The target was the halobacterial output domain-containing protein from Natrarchaeobius chitinivorans.

Target sequence: MMMGDTDTGKEMIGKSNYSWSNTAPSIAVIDAIAAIENVKSSDLEGSLDAPLFNYIDPEALDRLITSDSQIKVSFTFDEYYVLIDRDGLSVSYD

Starting antibody Fv, numbered sequentially along each chain: VH: EVQLVESGGGLVQPGGSLRLSCAASGFTISSKHMHWVRQAPGKGLEWVASIRGSGSLKSYADSVKGRFTISADTSKNTAYLQMNSLRAEDTAVYYCARLDRLPPDSGFFSRVLDYWGQGTLVTVSS VL: DIQMTQSPSSLSASVGDRVTITCRASQSIGNALAWYQQKPGKAPKLLIYSASTLQSGVPSRFSGSRSGTDFTLTISSLQPEDFATYYCQQWGSPPPFTFGQGTKVEIK

Folding the sequences together gives this model.
């Protein structure tokens, strides 16, 4: 199942389905952007001007997405626009 | 038409330095990722380094880490590879290549080097 | 690091032959594999990406397939312009993005 509404007017880079029981949403965001940027996930935040925490609270993101509710979250991270819900995430240029 | 033109290769003694350039035309490097790949004489291809074309988010092969620095100058539409502490095993033709932004398959991992320059030869010899 | 084992290292074939070349990844990379052709004195040229998708302008005699971590490039009917060296490259995460050691296809 693709994520929900993706008509943001932004250029889509990619999307992926996830099982959040296997991967924390905040970690999946880091891993996805690191893959796009051709870097190790451990190197991503050190190479950016600001870490993920400056854009969204990672623990709060994880709680919202893994809750029983059908919650969708969108936010900007670096040059990217991230959409995430219970089924996965998508990344676009902001 | 997309073109990549490498320059800056030459003969250098071990321990020396060279800077390679990769001038791009037909696209804006800031919207792409740029890669360096080398090929020793008579040998296969070896990935060396990558950079987000805006000048950030660099990665390197272990064989060059700490000695080579990739960079980009968006105002000149040019990527660079600064090579320090050169060794005989760094002797190779150095190619720059563009990472194509293809539609994703599962997990964001289907990427390719769609345009390559013709290469510049670096020879490290006493 | 993900290692790519490419075989054979060389082969001799005649025009019209069916040629197969294989790459094996040391761990799962999904479909994140590309195939390149390189002629002497030239830069590599992209043939196939995402394991099986033919790049625009590449003749349909080229095809790619995957079975688990095993990837195959096939040339269904070898042409004179196909005598070259072929490389696979994996795009699994994280870097480095390693190549197979290459397969030289020579005239028999």
């Amino acid at each position: 199942m693709m994520m929900g509404d993706t008509d943001t007017g932004k250029e889509m880079i990619g999307k992926s389905n996830y099982s959040w029981s296997n991967t924390a949403p905040s970690i999946a965001v880091i891993d996805a952007i690191a893959a796009i940027e051709n870097v190790k996930s451990s190197d991503l935040e050190g190479s950016l001007d600001a870490p993920l925490f400056n854009y969204i609270d990672p623990e709060a993101l994880d709680r919202l997405i893994t809750s029983d509710s059908q919650i969708k979250v969108s936010f900007t991270f670096d040059e990217y626009y991230v959409l995430i819900d219970r089924d996965g995430l998508s990344v676009s240029y902001d | 038409e997309v073109q990549l033109v490498e320059s800056g290769g030459g003969l250098v003694q071990p321990g020396g330095s060279l800077r390679l350039s990769c001038a791009a035309s037909g696209f804006t490097i800031s919207s792409k990722h740029m890669h360096w790949v080398r090929q020793a004489p008579g040998k296969g291809l070896e990935w060396v380094a990558s950079i987000r074309g805006s000048g950030s988010l660099k990665s390197y092969a272990d064989s060059v880490k700490g000695r080579f620095t990739i960079s980009a100058d968006t105002s000149k539409n040019t990527a660079y590879l600064q090579m320090n502490s050169l060794r005989a095993e760094d002797t190779a033709v150095y190619y720059c290549a563009r990472l194509d932004r293809l539609p994703p398959d599962s997990g964001f991992f289907s990427r390719v080097l769609d345009y390559w320059g013709q290469g510049t030869l670096v020879t490290v010899s006493s | 690091d993900i290692q790519m084992t490419q075989s054979p290292s060389s082969l001799s074939a005649s025009v019209g032959d069916r040629v197969t070349i294989t790459c094996r990844a040391s761990q799962s990379i999904g479909n994140a594999l590309a195939w390149y052709q390189q002629k002497p004195g030239k830069a590599p040229k992209l043939l196939i990406y995402s394991a099986s998708t033919l790049q625009s302008g590449v003749p349909s005699r080229f095809s790619g397939s995957r079975s688990g971590t095993d990837f195959t490039l096939t040339i269904s009917s070898l042409q004179p312009e196909d005598f070259a060296t072929y490389y696979c490259q994996q795009w699994g995460s994280p870097p480095p993005f390693t190549f197979g050691q290459g397969t030289k296809v020579e005239i028999k």

All the structures and binding effects that follow were predicted by computation, and none was measured.

## Variant 1

We began with H:S50H and H:F108L (H: and L: mark the antibody's heavy and light chains; target residues have no prefix). H:S50, in CDR-H2, grazed N38, while H:F108, in CDR-H3, lay against G14, S16, A32 and L89.

The pair was predicted to diminish binding sharply, and no reliable pose emerged. Histidine may have crowded N38, or leucine covered less surface than the ring. The starting design remained the current lead.

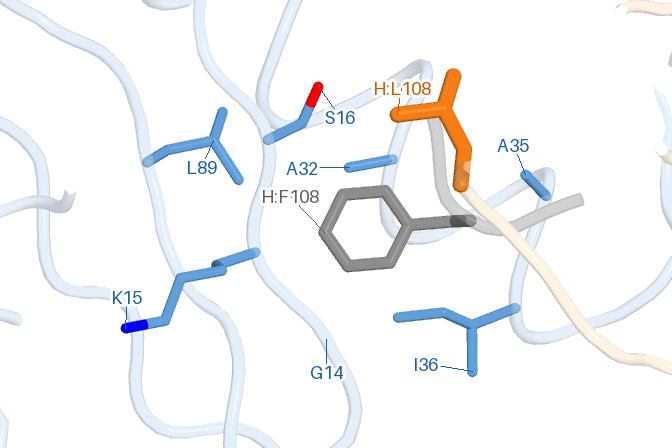
H:F108L is overlaid on the earlier pose near target G14, S16, A32 and L89, with the old side chain gray, the new one orange and target residues blue. In every panel, a dashed line is a polar contact in that particular model; the text follows the consensus of the predictions, so the two can differ.

## Variant 2

Next came H:S50N and H:G107Q. The serine only brushed N38, and the CDR-H3 glycine only brushed S16.

These mutations were expected to help, and the variant became the current lead. H:N50 hydrogen-bonded to the E37 backbone and to N38, against which it also packed. H:Q107 found no lasting partner. Asparagine's longer polar reach was the likelier explanation, though it was not tested alone.

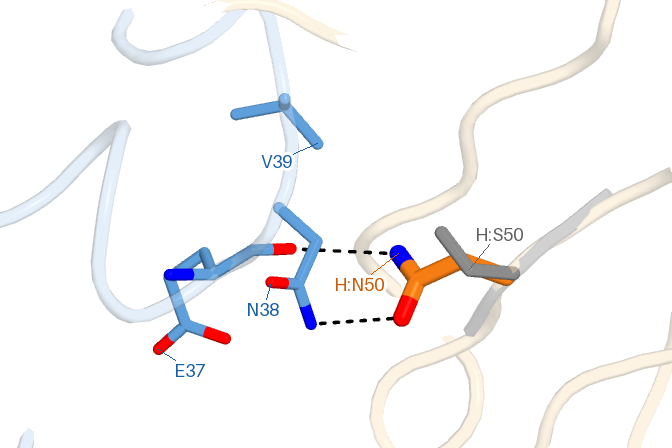
H:S50N is shown with target E37, N38 and V39.

## Variant 3

Three mutations fell in CDR-H3: H:R101K, H:F109M and H:R111L. H:R101 packed against Y93 and hydrogen-bonded to it, H:F109 had no stable contact, and H:R111 hydrogen-bonded to N38 and the A35 backbone.

Together they were predicted to boost binding, and all were carried into the current lead. The pose shifted: H:M109 settled on G14 and A32, H:L111 on A35 and I36, and H:K101 just reached I13. H:K32 gained a salt bridge to E11 and H:H33 added contacts with I36 and Y80, while H:N50 let go of N38. Nonpolar side chains probably suited this nonpolar face of the target's helix.

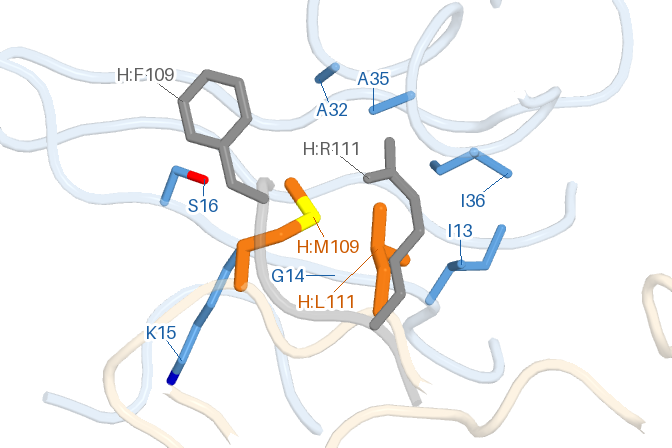
H:F109M and H:R111L are shown near target G14, A32, A35 and I36, with the old binder overlaid on the new pose.

## Variant 4

Here we had H:H33F, H:R52F and H:F108Y. H:H33, in CDR-H1, packed against I36 and hydrogen-bonded to E37, Y80 and Y93. H:R52, in CDR-H2, formed salt bridges with E37, D78 and E79. H:F108 now merely grazed N17.

The set was expected to hurt badly, gave no trustworthy pose and was dropped. Phenylalanine offers neither hydrogen-bonding groups nor charge, so the acidic patch plausibly lost its partners.

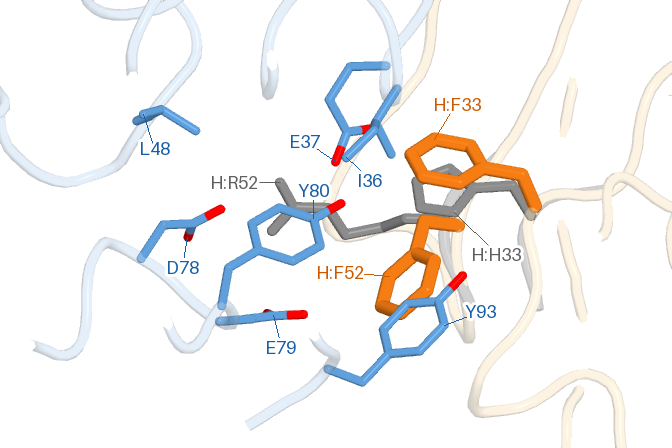
H:H33F and H:R52F are overlaid on the earlier pose near target E37, D78, E79, Y80 and Y93.

## Variant 5

This variant paired H:N50D with H:L111Q. The asparagine bonded to the E37 backbone, and the leucine rested on A35 and I36.

A large loss of binding was predicted, with no dependable pose, so the current lead stood. Aspartate would put negative charge near E37 and could not donate a hydrogen bond, while glutamine would bring a polar group to a greasy spot. Either might have been responsible.

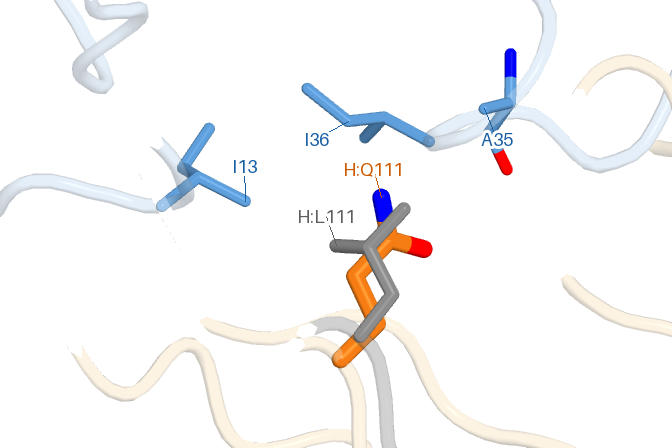
H:L111Q is overlaid on the earlier pose near target I13, A35 and I36.

## Variant 6

We then saw H:P104S, H:F108L and, in CDR-L3, L:S93A. The original residues made only glancing contact with M2, N17 and D31, respectively.

The combination was predicted to diminish binding greatly and was discarded. No credible pose was found, and such faint contacts did not explain the loss. Removing the proline may have loosened CDR-H3.

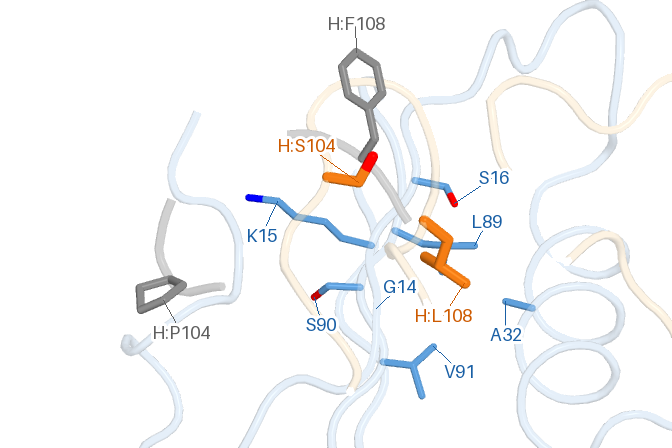
H:F108L and H:P104S are overlaid on the earlier pose near target G14, K15, S16 and A32.

## Variant 7

H:K32Y and H:H35N, both in CDR-H1, came with L:W91T in CDR-L3. H:K32 formed a salt bridge with E11, H:H35 skimmed N38, and L:W91 lay on A35 and hydrogen-bonded to its backbone.

These were expected to hurt severely, and none was kept. Without a reliable pose, we could only suspect the lost charge pair or threonine's inability to match the reach of tryptophan.

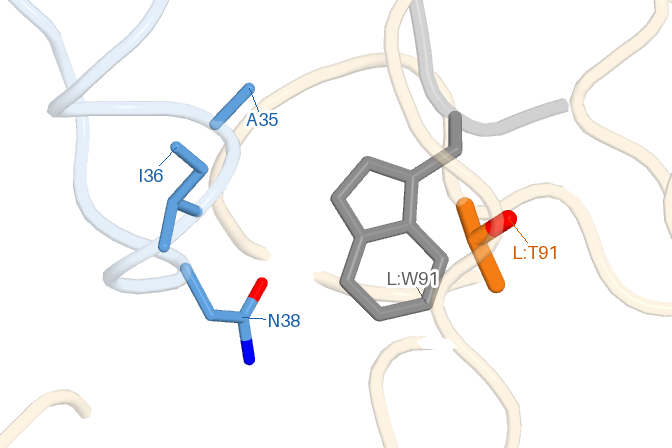
L:W91T is shown with target A35, I36 and N38.

## Variant 8

The mutations here were H:L111G and L:F97L. H:L111 covered A35 and I36, while L:F97, in CDR-L3, packed against N38 and bonded to it through its own backbone.

They were predicted to diminish binding substantially, leaving the current lead in place. In a shifted pose, H:G111 held no steady contact, L:L97 kept only the packing, and H:H33 lost contacts with I36, Y80 and Y93. Stripping the side chain from H:111 likely left the helix uncovered.

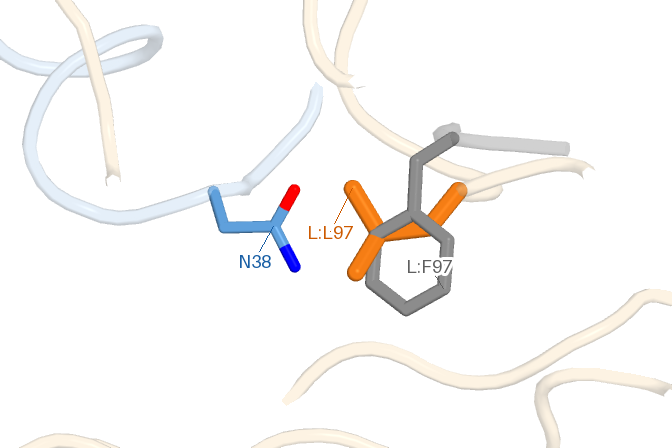
L:F97L is shown beside target N38, with the old binder overlaid on the new pose.

## Variant 9

The reversion H:N50S was combined with H:F108W and L:P96S. H:N50 bonded to the E37 backbone, H:F108 brushed N17, and L:P96 brushed N38.

This too was expected to hurt considerably and was set aside. The pose moved, and H:S50 and H:W108 made only marginal contact. L:S96 gained hydrogen bonds to N38 and the A35 backbone, but L:W91 lost its bond to A35 and L:P95 left N38 and V39. The new bonds apparently did not repay those lost at H:50 and elsewhere.

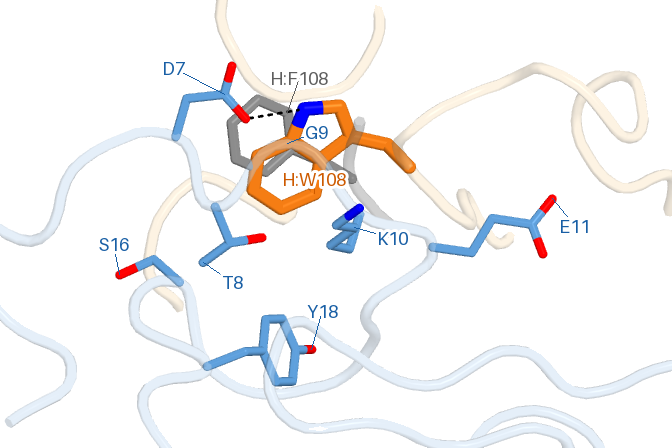
H:F108W is shown near target E11, S16 and Y18, with the old binder overlaid on the new pose.

## Variant 10

Next were H:M109L, L:P94T and L:F97I. The methionine sat on G14 and A32, the proline had no steady partner, and the phenylalanine held N38 by packing and a backbone hydrogen bond.

The trio was predicted to boost binding and became the current lead. H:L109 packed against I13 and A32, L:I97 preserved the hold on N38, and L:T94 stayed free. As the pose shifted, the backbones of H:G53 and H:S54 bonded to Y93 and L:P95 reached K40, although H:K32 lost its bridge to E11 and H:H33 its side-chain bond to Y93. Leucine may have fitted better between strand and helix, but no single mutation could be credited.

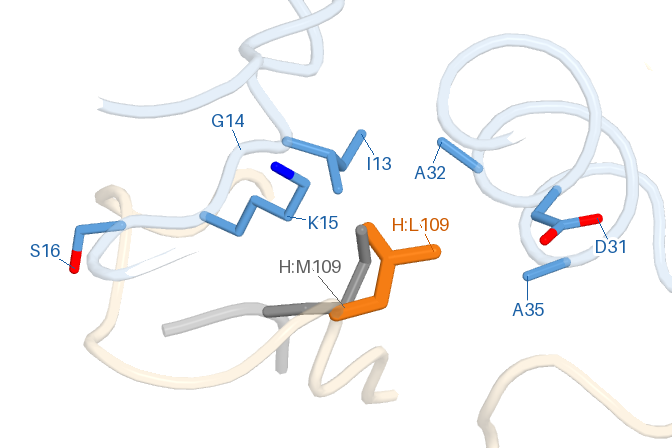
H:M109L is shown with target I13, G14, A32 and A35.

## Variant 11

Phenylalanines entered through H:H33F, H:R52F and H:L57F. H:H33 hydrogen-bonded to E11, E37 and Y80, H:R52 bridged to E37, D78 and E79, and H:L57, in CDR-H2, leaned on E37.

The variant was expected to hurt greatly, yielded no convincing pose and was rejected. Its resemblance to variant 4 suggested that this acidic region needed polar partners, though the roles of H:33 and H:52 were never separated.

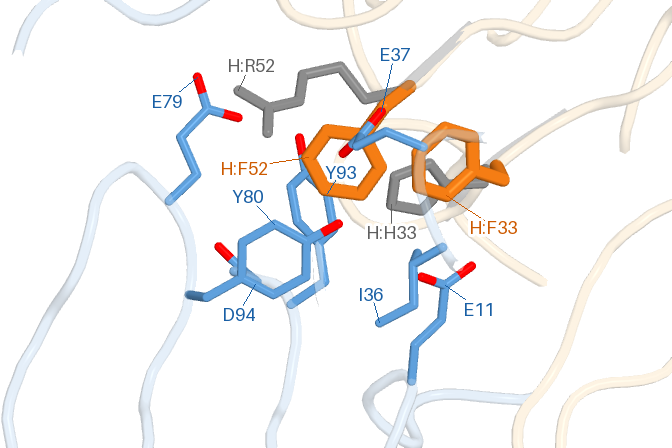
H:H33F and H:R52F are overlaid on the earlier pose near target E11, E37, E79, Y80 and Y93.

## Variant 12

Two conservative mutations followed, H:L57V and H:S106T. The leucine packed against E37, and the CDR-H3 serine grazed S16.

They were predicted to diminish binding steeply, so neither was retained. H:V57 still touched E37, while H:T106 had no stable contact. H:R52 stopped packing on E37, and H:G53 and H:S54 lost their backbone bonds to Y93, though H:K32 regained its bridge to E11. The shorter valine may have unsettled CDR-H2.

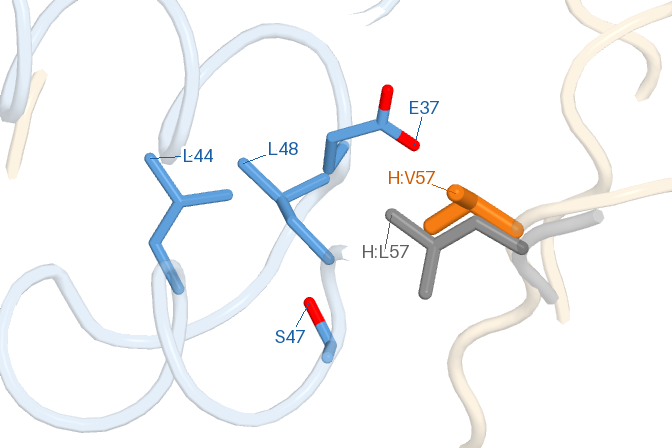
H:L57V is shown with target E37, L44, S47 and L48.

## Variant 13

This one carried H:P104H, H:Q107E and H:L111I. The proline skimmed G14 and K15, the glutamine skimmed K15 and S16, and the leucine packed against I13, A35 and I36.

The mutations were expected to hurt markedly, and the current lead stayed. In the altered pose, H:H104 rested on K15 and H:E107 brushed N17 and Y18. H:I111 kept A35 and I36 but missed I13, and the H:G53 and H:S54 backbones again released Y93. Side-chain shape, as well as greasiness, may have mattered at H:111.

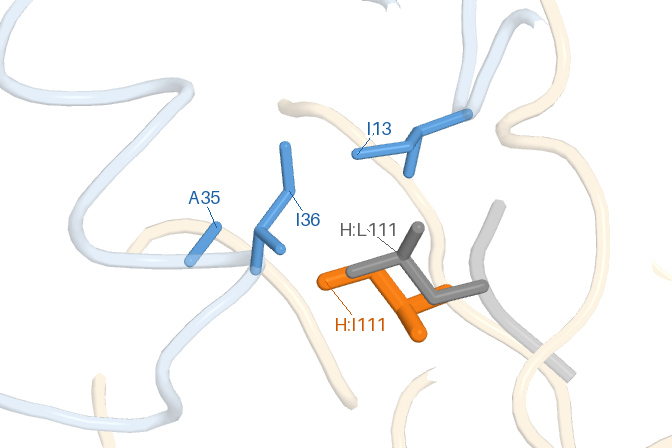
H:L111I is shown with target I13, A35 and I36.

## Variant 14

H:K101I was paired with H:F108Y. In the current lead, the lysine formed a salt bridge with D7 and lay against G9, while the phenylalanine just reached K15.

Binding was predicted to diminish heavily, and the pair was dropped. H:I101 packed against I13 and I36, and H:Y108 found no steady partner. The backbone bonds from H:G53 and H:S54 to Y93 vanished, as did the packing of L:I97 on N38. New nonpolar contact seemingly could not offset these losses and that of the salt bridge.

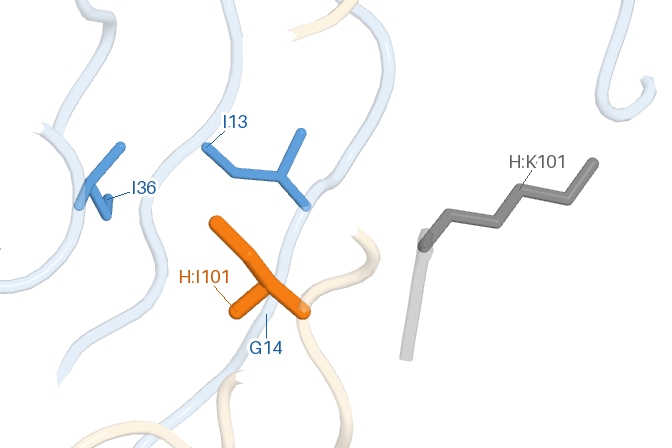
H:K101I is shown near target I13, G14 and I36, with the old binder overlaid on the new pose.

## Variant 15

Here the mutations were H:H33Y, H:K101M and H:P104S. The histidine nestled among E11, I36, E37, Y80 and Y93, the lysine paired with D7, and the proline grazed G14 and K15.

They were expected to hurt badly, gave no reliable pose and were not kept. Tyrosine may have been too large for the histidine's site, and methionine lacked the charge to pair with D7.

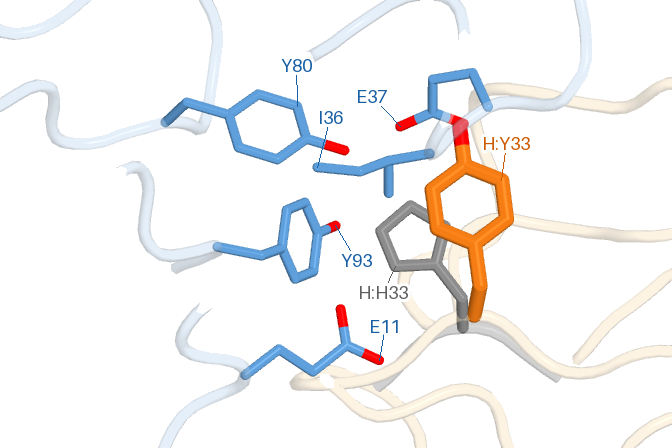
H:H33Y is overlaid on the earlier pose near target E11, I36, E37, Y80 and Y93.

## What the predictions favored

The best design was variant 10, carrying H:S50N, H:R101K, H:G107Q, H:F109L, H:R111L, L:P94T and L:F97I. It was predicted to bind far better than the start, with moderate confidence in its interface.

Final sequence: VH: EVQLVESGGGLVQPGGSLRLSCAASGFTISSKHMHWVRQAPGKGLEWVANIRGSGSLKSYADSVKGRFTISADTSKNTAYLQMNSLRAEDTAVYYCARLDKLPPDSQFLSLVLDYWGQGTLVTVSS VL: DIQMTQSPSSLSASVGDRVTITCRASQSIGNALAWYQQKPGKAPKLLIYSASTLQSGVPSRFSGSRSGTDFTLTISSLQPEDFATYYCQQWGSTPPITFGQGTKVEIK

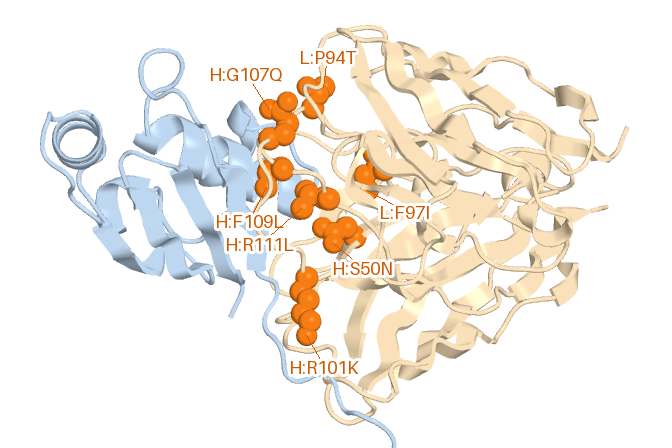
The whole final complex is shown with the target pale blue, the binder pale orange and side chains that differ from the start as orange spheres.

Since mutations always came in groups, preferences at single positions remained inferences. The predictions favored polar and positive partners for the target's acidic residues: histidine at H:33 for E11 and E37, arginine at H:52 for E37, D78 and E79, and lysines at H:32 and H:101 for D7. They favored asparagine at H:50 for the E37 backbone, and leucines at H:109 and H:111 over the nonpolar patch of I13, A32, A35 and I36. Around these, CDR-H2 bonded to Y93, L:W91 to the A35 backbone, and L:P95 and L:I97 packed against N38.

They disfavored variants with larger rings at H:33, lost positive charge at H:32, H:52 or H:101, an acid at H:50, or glutamine, glycine or isoleucine at H:111. Even H:P104 and H:F108, with little final contact, looked best left alone, as every variant replacing either was expected to hurt.